# Shaping a nanobody against an ArsR regulatory protein

The target was the regulatory protein ArsR from Candidatus Moranbacteria, or possibly one domain of it. The site was a mostly helical surface, formed by target residues from F7 to N25 and from L70 to R87.

Nothing was measured here: every structure and outcome came from a prediction model.

Target sequence: MIDLCNFLKIISDKNRLKIICLLGNESLCVCKIFKSLNLSQKLTSHHLGQLKKAGILERKKRGSFAYYNLNKKILKEKSKLLNQLTR

Starting nanobody: QVQLQESGGGLVQAGGSLRLSCAASGNTSDLPLMGWYRQAPGKERELVASIFLFFFIRYADSVKGRFTISRDNAKNTVYLQMNSLKPEDTAVYYCAAGRPPRVIRLFLRLEAFKYWGQGTQVTVSS

A model of the two together, with the target as the first chain:
Amino acid sequence: MIDLCNFLKIISDKNRLKIICLLGNESLCVCKIFKSLNLSQKLTSHHLGQLKKAGILERKKRGSFAYYNLNKKILKEKSKLLNQLTR
Amino acid sequence: QVQLQESGGGLVQAGGSLRLSCAASGNTSDLPLMGWYRQAPGKERELVASIFLFFFIRYADSVKGRFTISRDNAKNTVYLQMNSLKPEDTAVYYCAAGRPPRVIRLFLRLEAFKYWGQGTQVTVSS
């Protein structure tokens, strides 16, 4: 319940939702993310940090770039809980 | 602005299948919720299915087990696979998209779509 509440708070931010929608099944670097969403690099990095801290994103470094993708396992777990609570 | 274009409607015999598609264009970065409504003549528009992001899915009771909603975020497209169609499924089907948050649209009771398609006719003959 409390962990689910925190999850809902994290995904309630408009910009964090845009990042989640943009990523989908892809792995994207920070520059692609902020350019695609027309957000500043600073704001984008902040939101990526929040999403990663919450377990929603995974971060992998490839060369000089960091890439992000969705943590599908966590999202499936949260979706299952949300469906049970809202049936 | 976002434009939604439905396709895949038509005439089909009872028991048959159709797959509806809805492509979103324009500023598509803000479409956390996508879904399908339908409206039969003389009836109010009703929710058929919705998908939040790509994992929180709801169906109307009348279509559970027969219809499947999915989305392809890379193509900004939502689909409705309709199987075991019945004459009662005859309606204009509308694509809808956009809006949530406001505390995840009041704790996941969702809807409040911002954008609507023009609709596609589905006719199921007996």
């Amino acid at each position: 319940m409390i962990d689910l509440c925190n999850f809902l708070k994290i995904i309630s931010d408009k910009n964090r939702l845009k990042i989640i929608c943009l990523l989908g099944n892809e792995s994207l670097c920070v520059c692609k993310i902020f350019k695609s969403l027309n957000l500043s690099q600073k704001l984008t990095s902040h939101h990526l940090g929040q999403l990663k801290k919450a377990g929603i994103l995974e971060r992998k470094k490839r060369g000089s770039f960091a890439y992000y993708n969705l943590n599908k396992k966590i999202l499936k777990e949260k979706s299952k809980l949300l469906n049970q609570l809202t049936r | 602005q976002v434009q939604l274009q439905e396709s895949g409607g038509g005439l089909v015999q009872a028991g048959g299948s159709l797959r509806l598609s809805c492509a979103a264009s324009g500023n598509t970065s803000d479409l956390p919720l996508m879904g399908w409504y339908r409206q039969a003549p003389g009836k109010e528009r009703e929710l058929v299915a919705s998908i939040f992001l790509f994992f929180f899915i709801r169906y109307a009771d009348s279509v559970k087990g027969r219809f499947t909603i999915s989305r392809d975020n890379a193509k900004n497209t939502v689909y409705l696979q309709m199987n075991s169609l019945k004459p009662e499924d005859t309606a204009v089907y509308y694509c809808a998209a956009g809006r949530p948050p406001r505390v995840i649209r009041l704790f996941l009771r969702l809807e409040a779509f911002k954008y609507w398609g023009q609709g596609t006719q589905v006719t199921v003959s007996s």

Numbering is sequential along each chain, without an antibody scheme. Each round made swaps in the parent, the best nanobody so far.

## Contacts across the CDR loops

Round 1 combined S29G+P32L+R58L. In CDR1, S29 had grazed target K18, and P32 had brushed target L17 and C21. R58, in CDR2, had hydrogen-bonded to target T86. By the model, the variant was much less likely to bind. It had no reliable pose, and although leucine cannot make arginine's side-chain hydrogen bond, no single swap could be blamed.

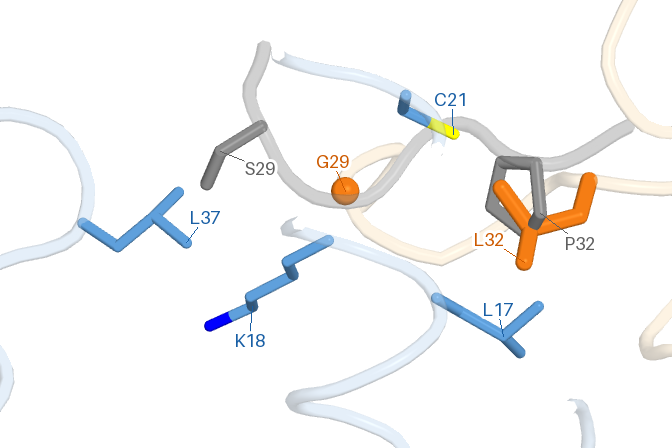
P32L and S29G near target L17, K18 and C21, with old side chains gray, new ones orange and target residues blue. Only one of the repeated predictions is pictured each time, with dashes for its possible hydrogen bonds; the text follows the consensus of the predictions, so the two can differ.

Round 2 tried F52L+I104S. F52, in CDR2, had lightly touched target I11 and L17, while I104, in CDR3, had rested against target I11 and S12. The predicted chance of binding fell sharply, with no convincing placement. Both swaps shrank hydrophobic side chains, perhaps leaving target I11 poorly covered.

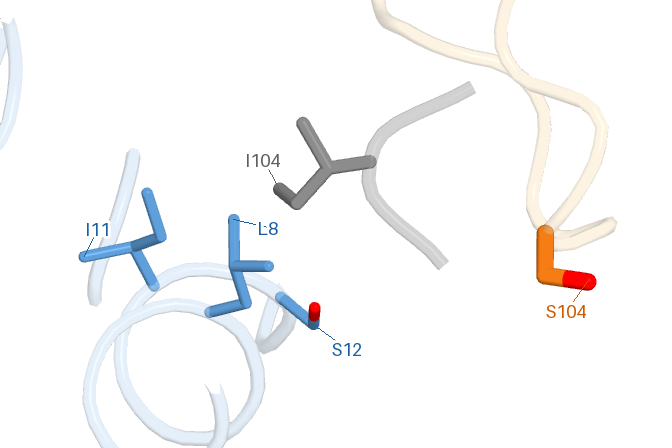
I104S, laid onto the parent's pose, beside target L8, I11 and S12.

Round 3 made F107L in CDR3, where the phenylalanine had leaned on target L8. The model rated this design more likely to bind, and it became the parent. L107 met target T86, and in later comparisons also L8 and L82. A smaller aliphatic side chain may have fitted between these helices more easily than a ring.

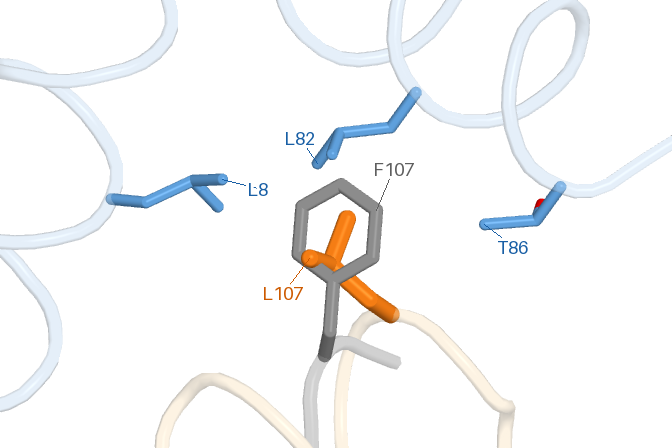
F107L with target L8, L82 and T86.

## Around target L17 and C21

Round 4 brought P32F+L53A+I57M. P32 had only skimmed target C21. In CDR2, L53 had packed against target L17 and I20, and I57 had grazed target N83. Binding became more likely in the model, and all three swaps were carried forward.

F32 lay across target K14, L17, K18 and C21, while A53 just reached L17 and C21. M57 made a backbone hydrogen bond to target N83, and the binder's D30 formed salt bridges with target K14 and K18. The ring plausibly covered both the hydrophobic patch and the lysines' carbon stems, with alanine making room, though the swaps' contributions were not separated.

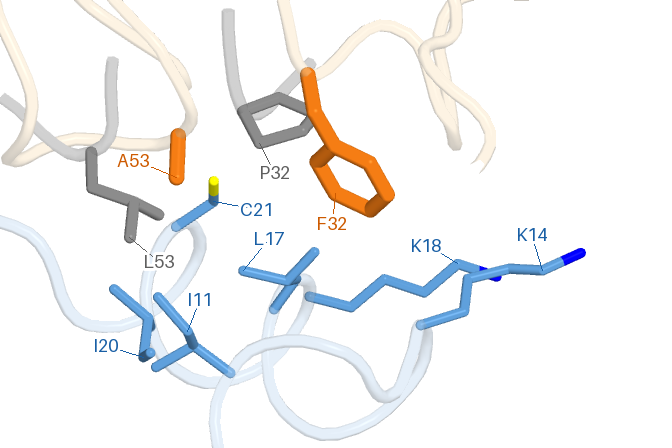
P32F and L53A among target K14, L17, K18, I20 and C21.

In round 5 the swaps were F52I+A53D+L107Q. F52 had sat against target L17, A53 near L17 and C21, and L107 against target L8, L82 and T86. The model judged the result far less likely to bind and found no dependable pose. Putting a charge and an amide against largely nonpolar surfaces may have been costly.

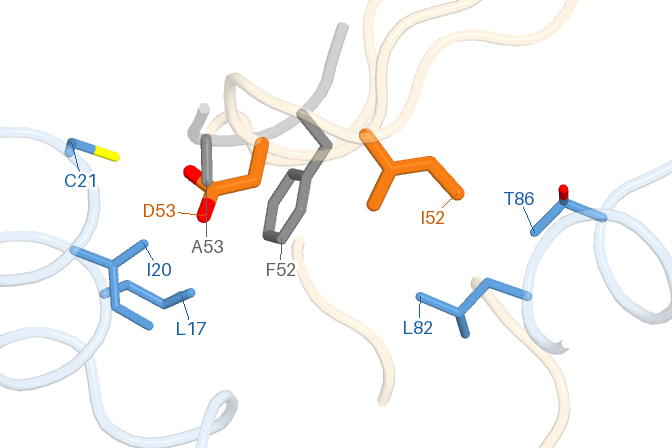
A53D and F52I with target L17, I20 and C21.

## CDR2 and its neighbors

Round 6 paired F52Y+F55L. F52 had contacted target L17. F55, also in CDR2, had nestled against target F7, I11 and L75, with a backbone hydrogen bond to S79. This variant was much less likely to bind, by the model. The pose shifted, and Y52 kept target L17, but L55 traded F7 for I20 and lost the hydrogen bond. The binder's D30 also lost its salt bridge to target K18.

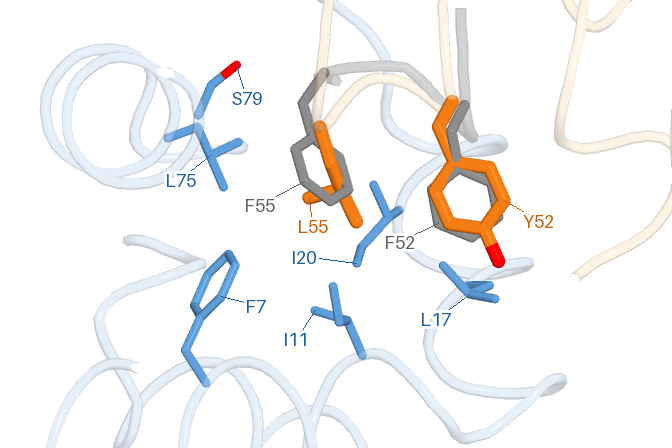
F55L and F52Y with target F7, I11, L17, I20, L75 and S79.

Round 7 took F55L alone, replacing the ring that met target F7, I11 and L75. Predicted binding again became far less likely, so this swap sufficed for a large loss. L55 touched target I11, I20 and L75, without F7 or the S79 bond. The binder's F32, F54 and F56 lost target K14, L70 and N83, respectively, despite new contacts elsewhere. The ring probably reached further into this pocket and helped seat the loop.

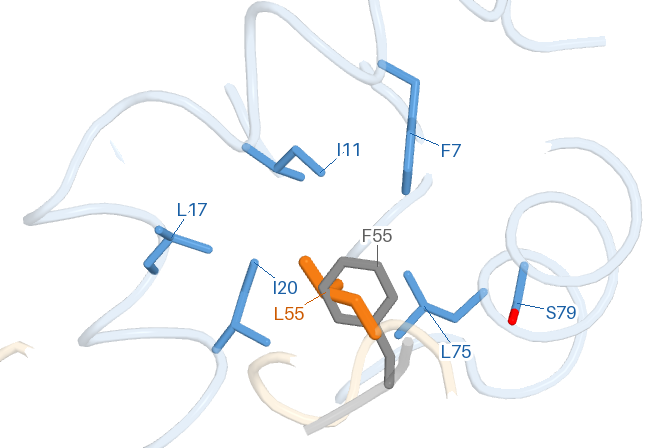
F55L with target F7, I11, I20, L75 and S79.

Round 8 introduced F52L+A53R+F54I. F52 and A53 had bordered target L17, while F54 had spread over target G24, N25, L70 and K72. The modelled likelihood of binding dropped steeply, and no pose was trustworthy. Removing two rings while adding a bulky charge may have spoiled the loop's fit.

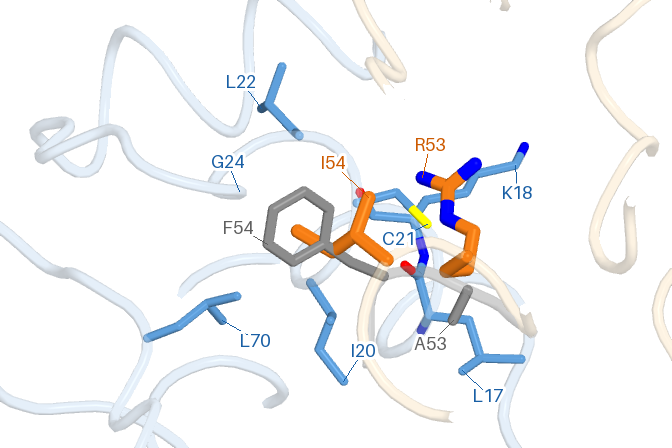
F54I and A53R, laid onto the parent's pose, near target L17, C21, G24 and L70.

Round 9 tested D30Y+F55T+F56Y. D30 had paired with target K14 and K18, F55 had filled the pocket by target F7, and F56 had lain along target S79, L82 and N83. The model considered binding much less likely and could not place the nanobody with confidence. Tyrosine cannot form the salt bridges and threonine probably underfilled the pocket, but the effects were entangled.

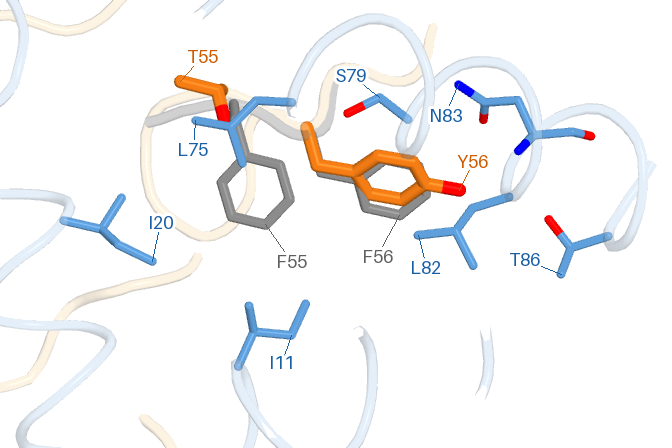
F56Y and F55T, laid onto the parent's pose, near target I11, L75, S79, L82 and N83.

Round 10 changed two of those positions with D30A+F55M, replacing the partner of target K14 and K18 and the ring beside target F7. The design was less likely to bind, by the model. A30 merely brushed target K14. M55 kept the backbone bond to target S79 but, like leucine, exchanged F7 for I20. Flexible methionine may have been a partial substitute for the ring, though the lost charge could also have mattered.

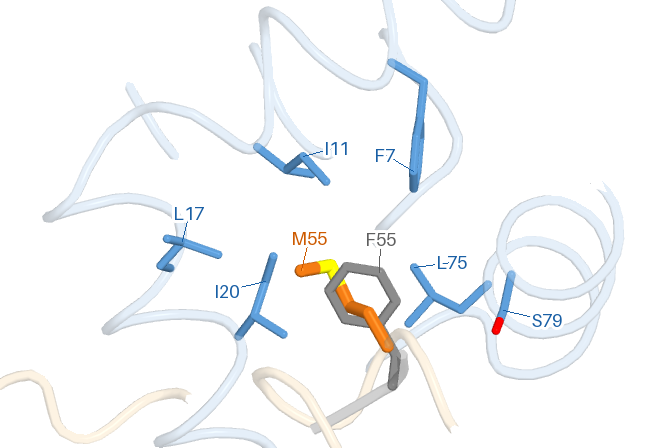
F55M with target F7, I11, I20, L75 and S79.

## The target's first and last helices

Round 11 made L107I, at the residue touching target L8, L82 and T86. The predicted chance of binding was about the same, and the parent was kept. I107 preserved those contacts, although the binder's D30 lost its bridge to target K18. Either branched aliphatic shape seemed to suit this spot.

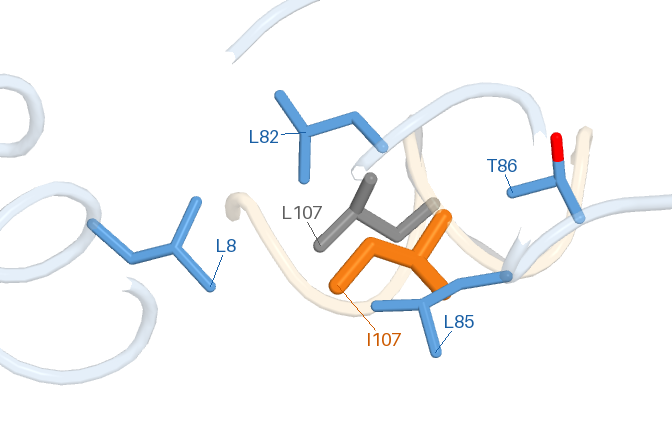
L107I with target L8, L82 and T86.

Round 12 added a hydroxyl through F32Y, on the ring covering target K14, L17, K18 and C21. The model found this variant less likely to bind. The pose moved, Y32 retained only target L17 and C21, and the binder's D30 lost its salt bridges. The hydroxyl may have been hard to accommodate in the original position.

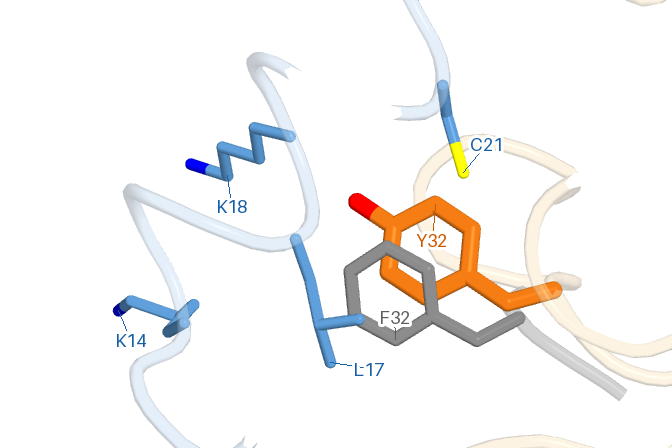
F32Y with target K14, L17, K18 and C21.

Round 13 used F56E+R58E. F56 had packed along target S79, L82 and N83, and R58 had hydrogen-bonded to target N83 and T86. Binding was far less likely in the prediction, with no credible pose. Glutamates offered neither a flat nonpolar face nor arginine's hydrogen-bond donors, a plausible explanation.

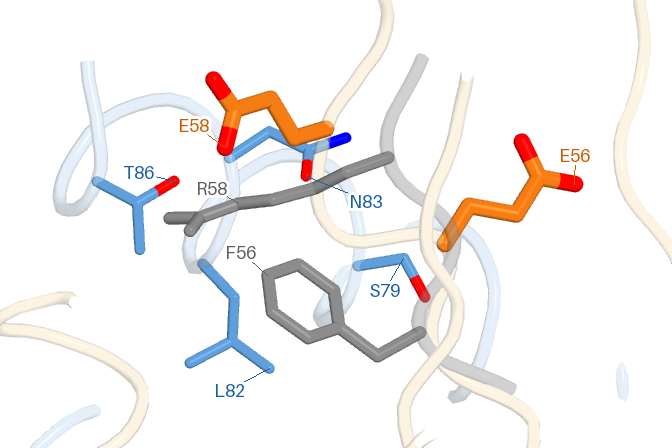
F56E and R58E with target S79, L82, N83 and T86.

Round 14 grouped F32Y+F54L+F55L, at rings that had met target L17, L70 and F7, respectively. By the model, this nanobody was much less likely to bind. No firm pose emerged. F32Y and F55L had each hurt alone, so little could be learned about F54L.

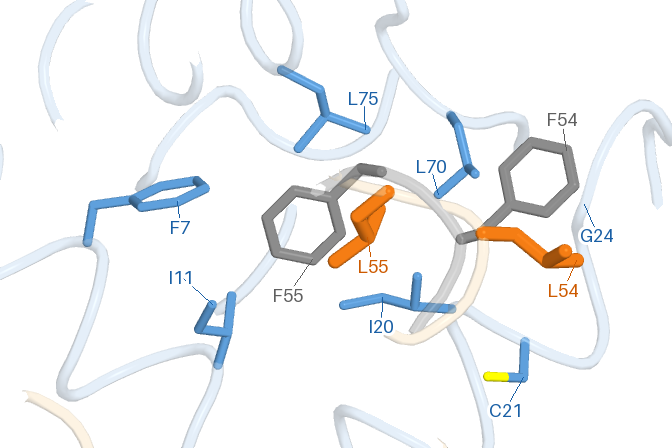
F55L and F54L with target F7, I11, G24, L70 and L75.

Round 15 joined F52I+F56E, replacing the rings against target L17 and L82. The model put binding at a far lower likelihood and settled on no clear arrangement. Lost hydrophobic coverage was a possible cause, though neither swap was tried alone.

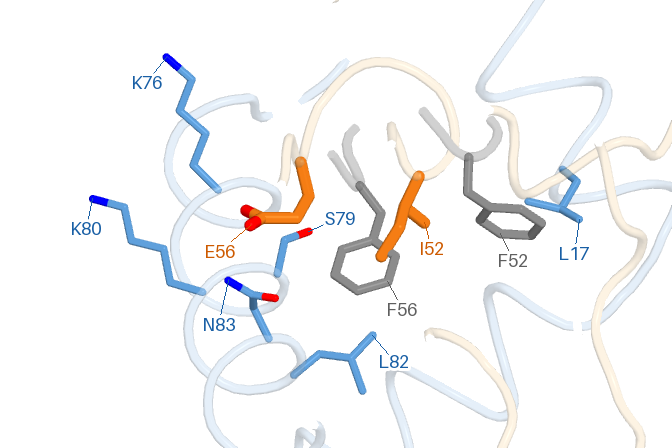
F56E and F52I with target L17, S79, L82 and N83.

## CDR3 beside target I11 and K14

Round 16 made P101A+V103I in CDR3. P101 had no consistent target contact in the parent, and V103 had touched target I11. The variant was more likely to bind, by the model, and both swaps were kept. A101 packed against target K14, the binder's D30 stopped doing so, and I103 stayed on target I11. Removing proline may have relaxed the loop, or isoleucine may have fitted more snugly.

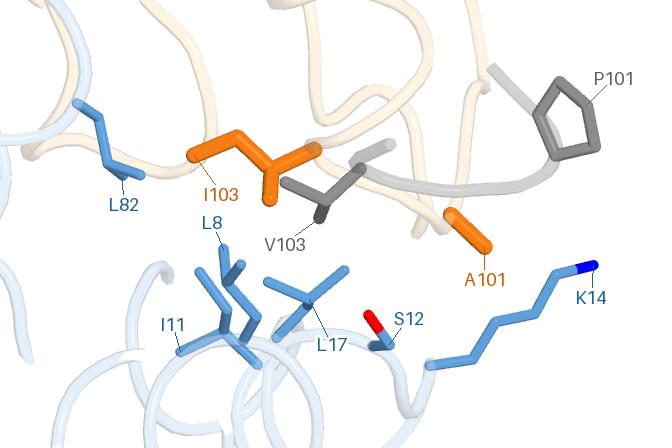
V103I and P101A with target I11, S12, K14 and L17.

## What this target wants

The best design came from round 16 and carried P32F+L53A+I57M+P101A+V103I+F107L. The model rated it much more likely to bind than the start, with moderate confidence in the interface.

Final nanobody: QVQLQESGGGLVQAGGSLRLSCAASGNTSDLFLMGWYRQAPGKERELVASIFAFFFMRYADSVKGRFTISRDNAKNTVYLQMNSLKPEDTAVYYCAAGRPARIIRLLLRLEAFKYWGQGTQVTVSS

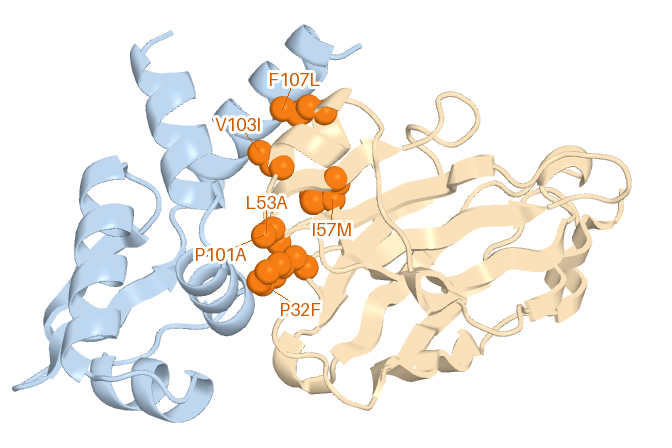
The final complex, with the target pale blue, the binder pale orange and side chains that differ from the start as orange spheres.

The predictions favored a largely hydrophobic interface, with phenylalanine at binder position 55 beside target F7, I11 and L75, and at 32 over target K14, L17, K18 and C21. They favored leucine or isoleucine at 107, near target L82 and T86. The binder's F52, F54 and F56 supplied further packing, although they were only changed in combinations.

The best design also had alanines at 53 and 101, and isoleucine at 103 against target I11. Its R58 hydrogen-bonded to target N83 and T86, and its framework N73 to the backbone of target C21.

The predictions most directly argued against leucine at binder position 55 and tyrosine at 32. Less certainly, they disfavored charges at 53 and 56, polar residues at 104 and 107, and replacing R58.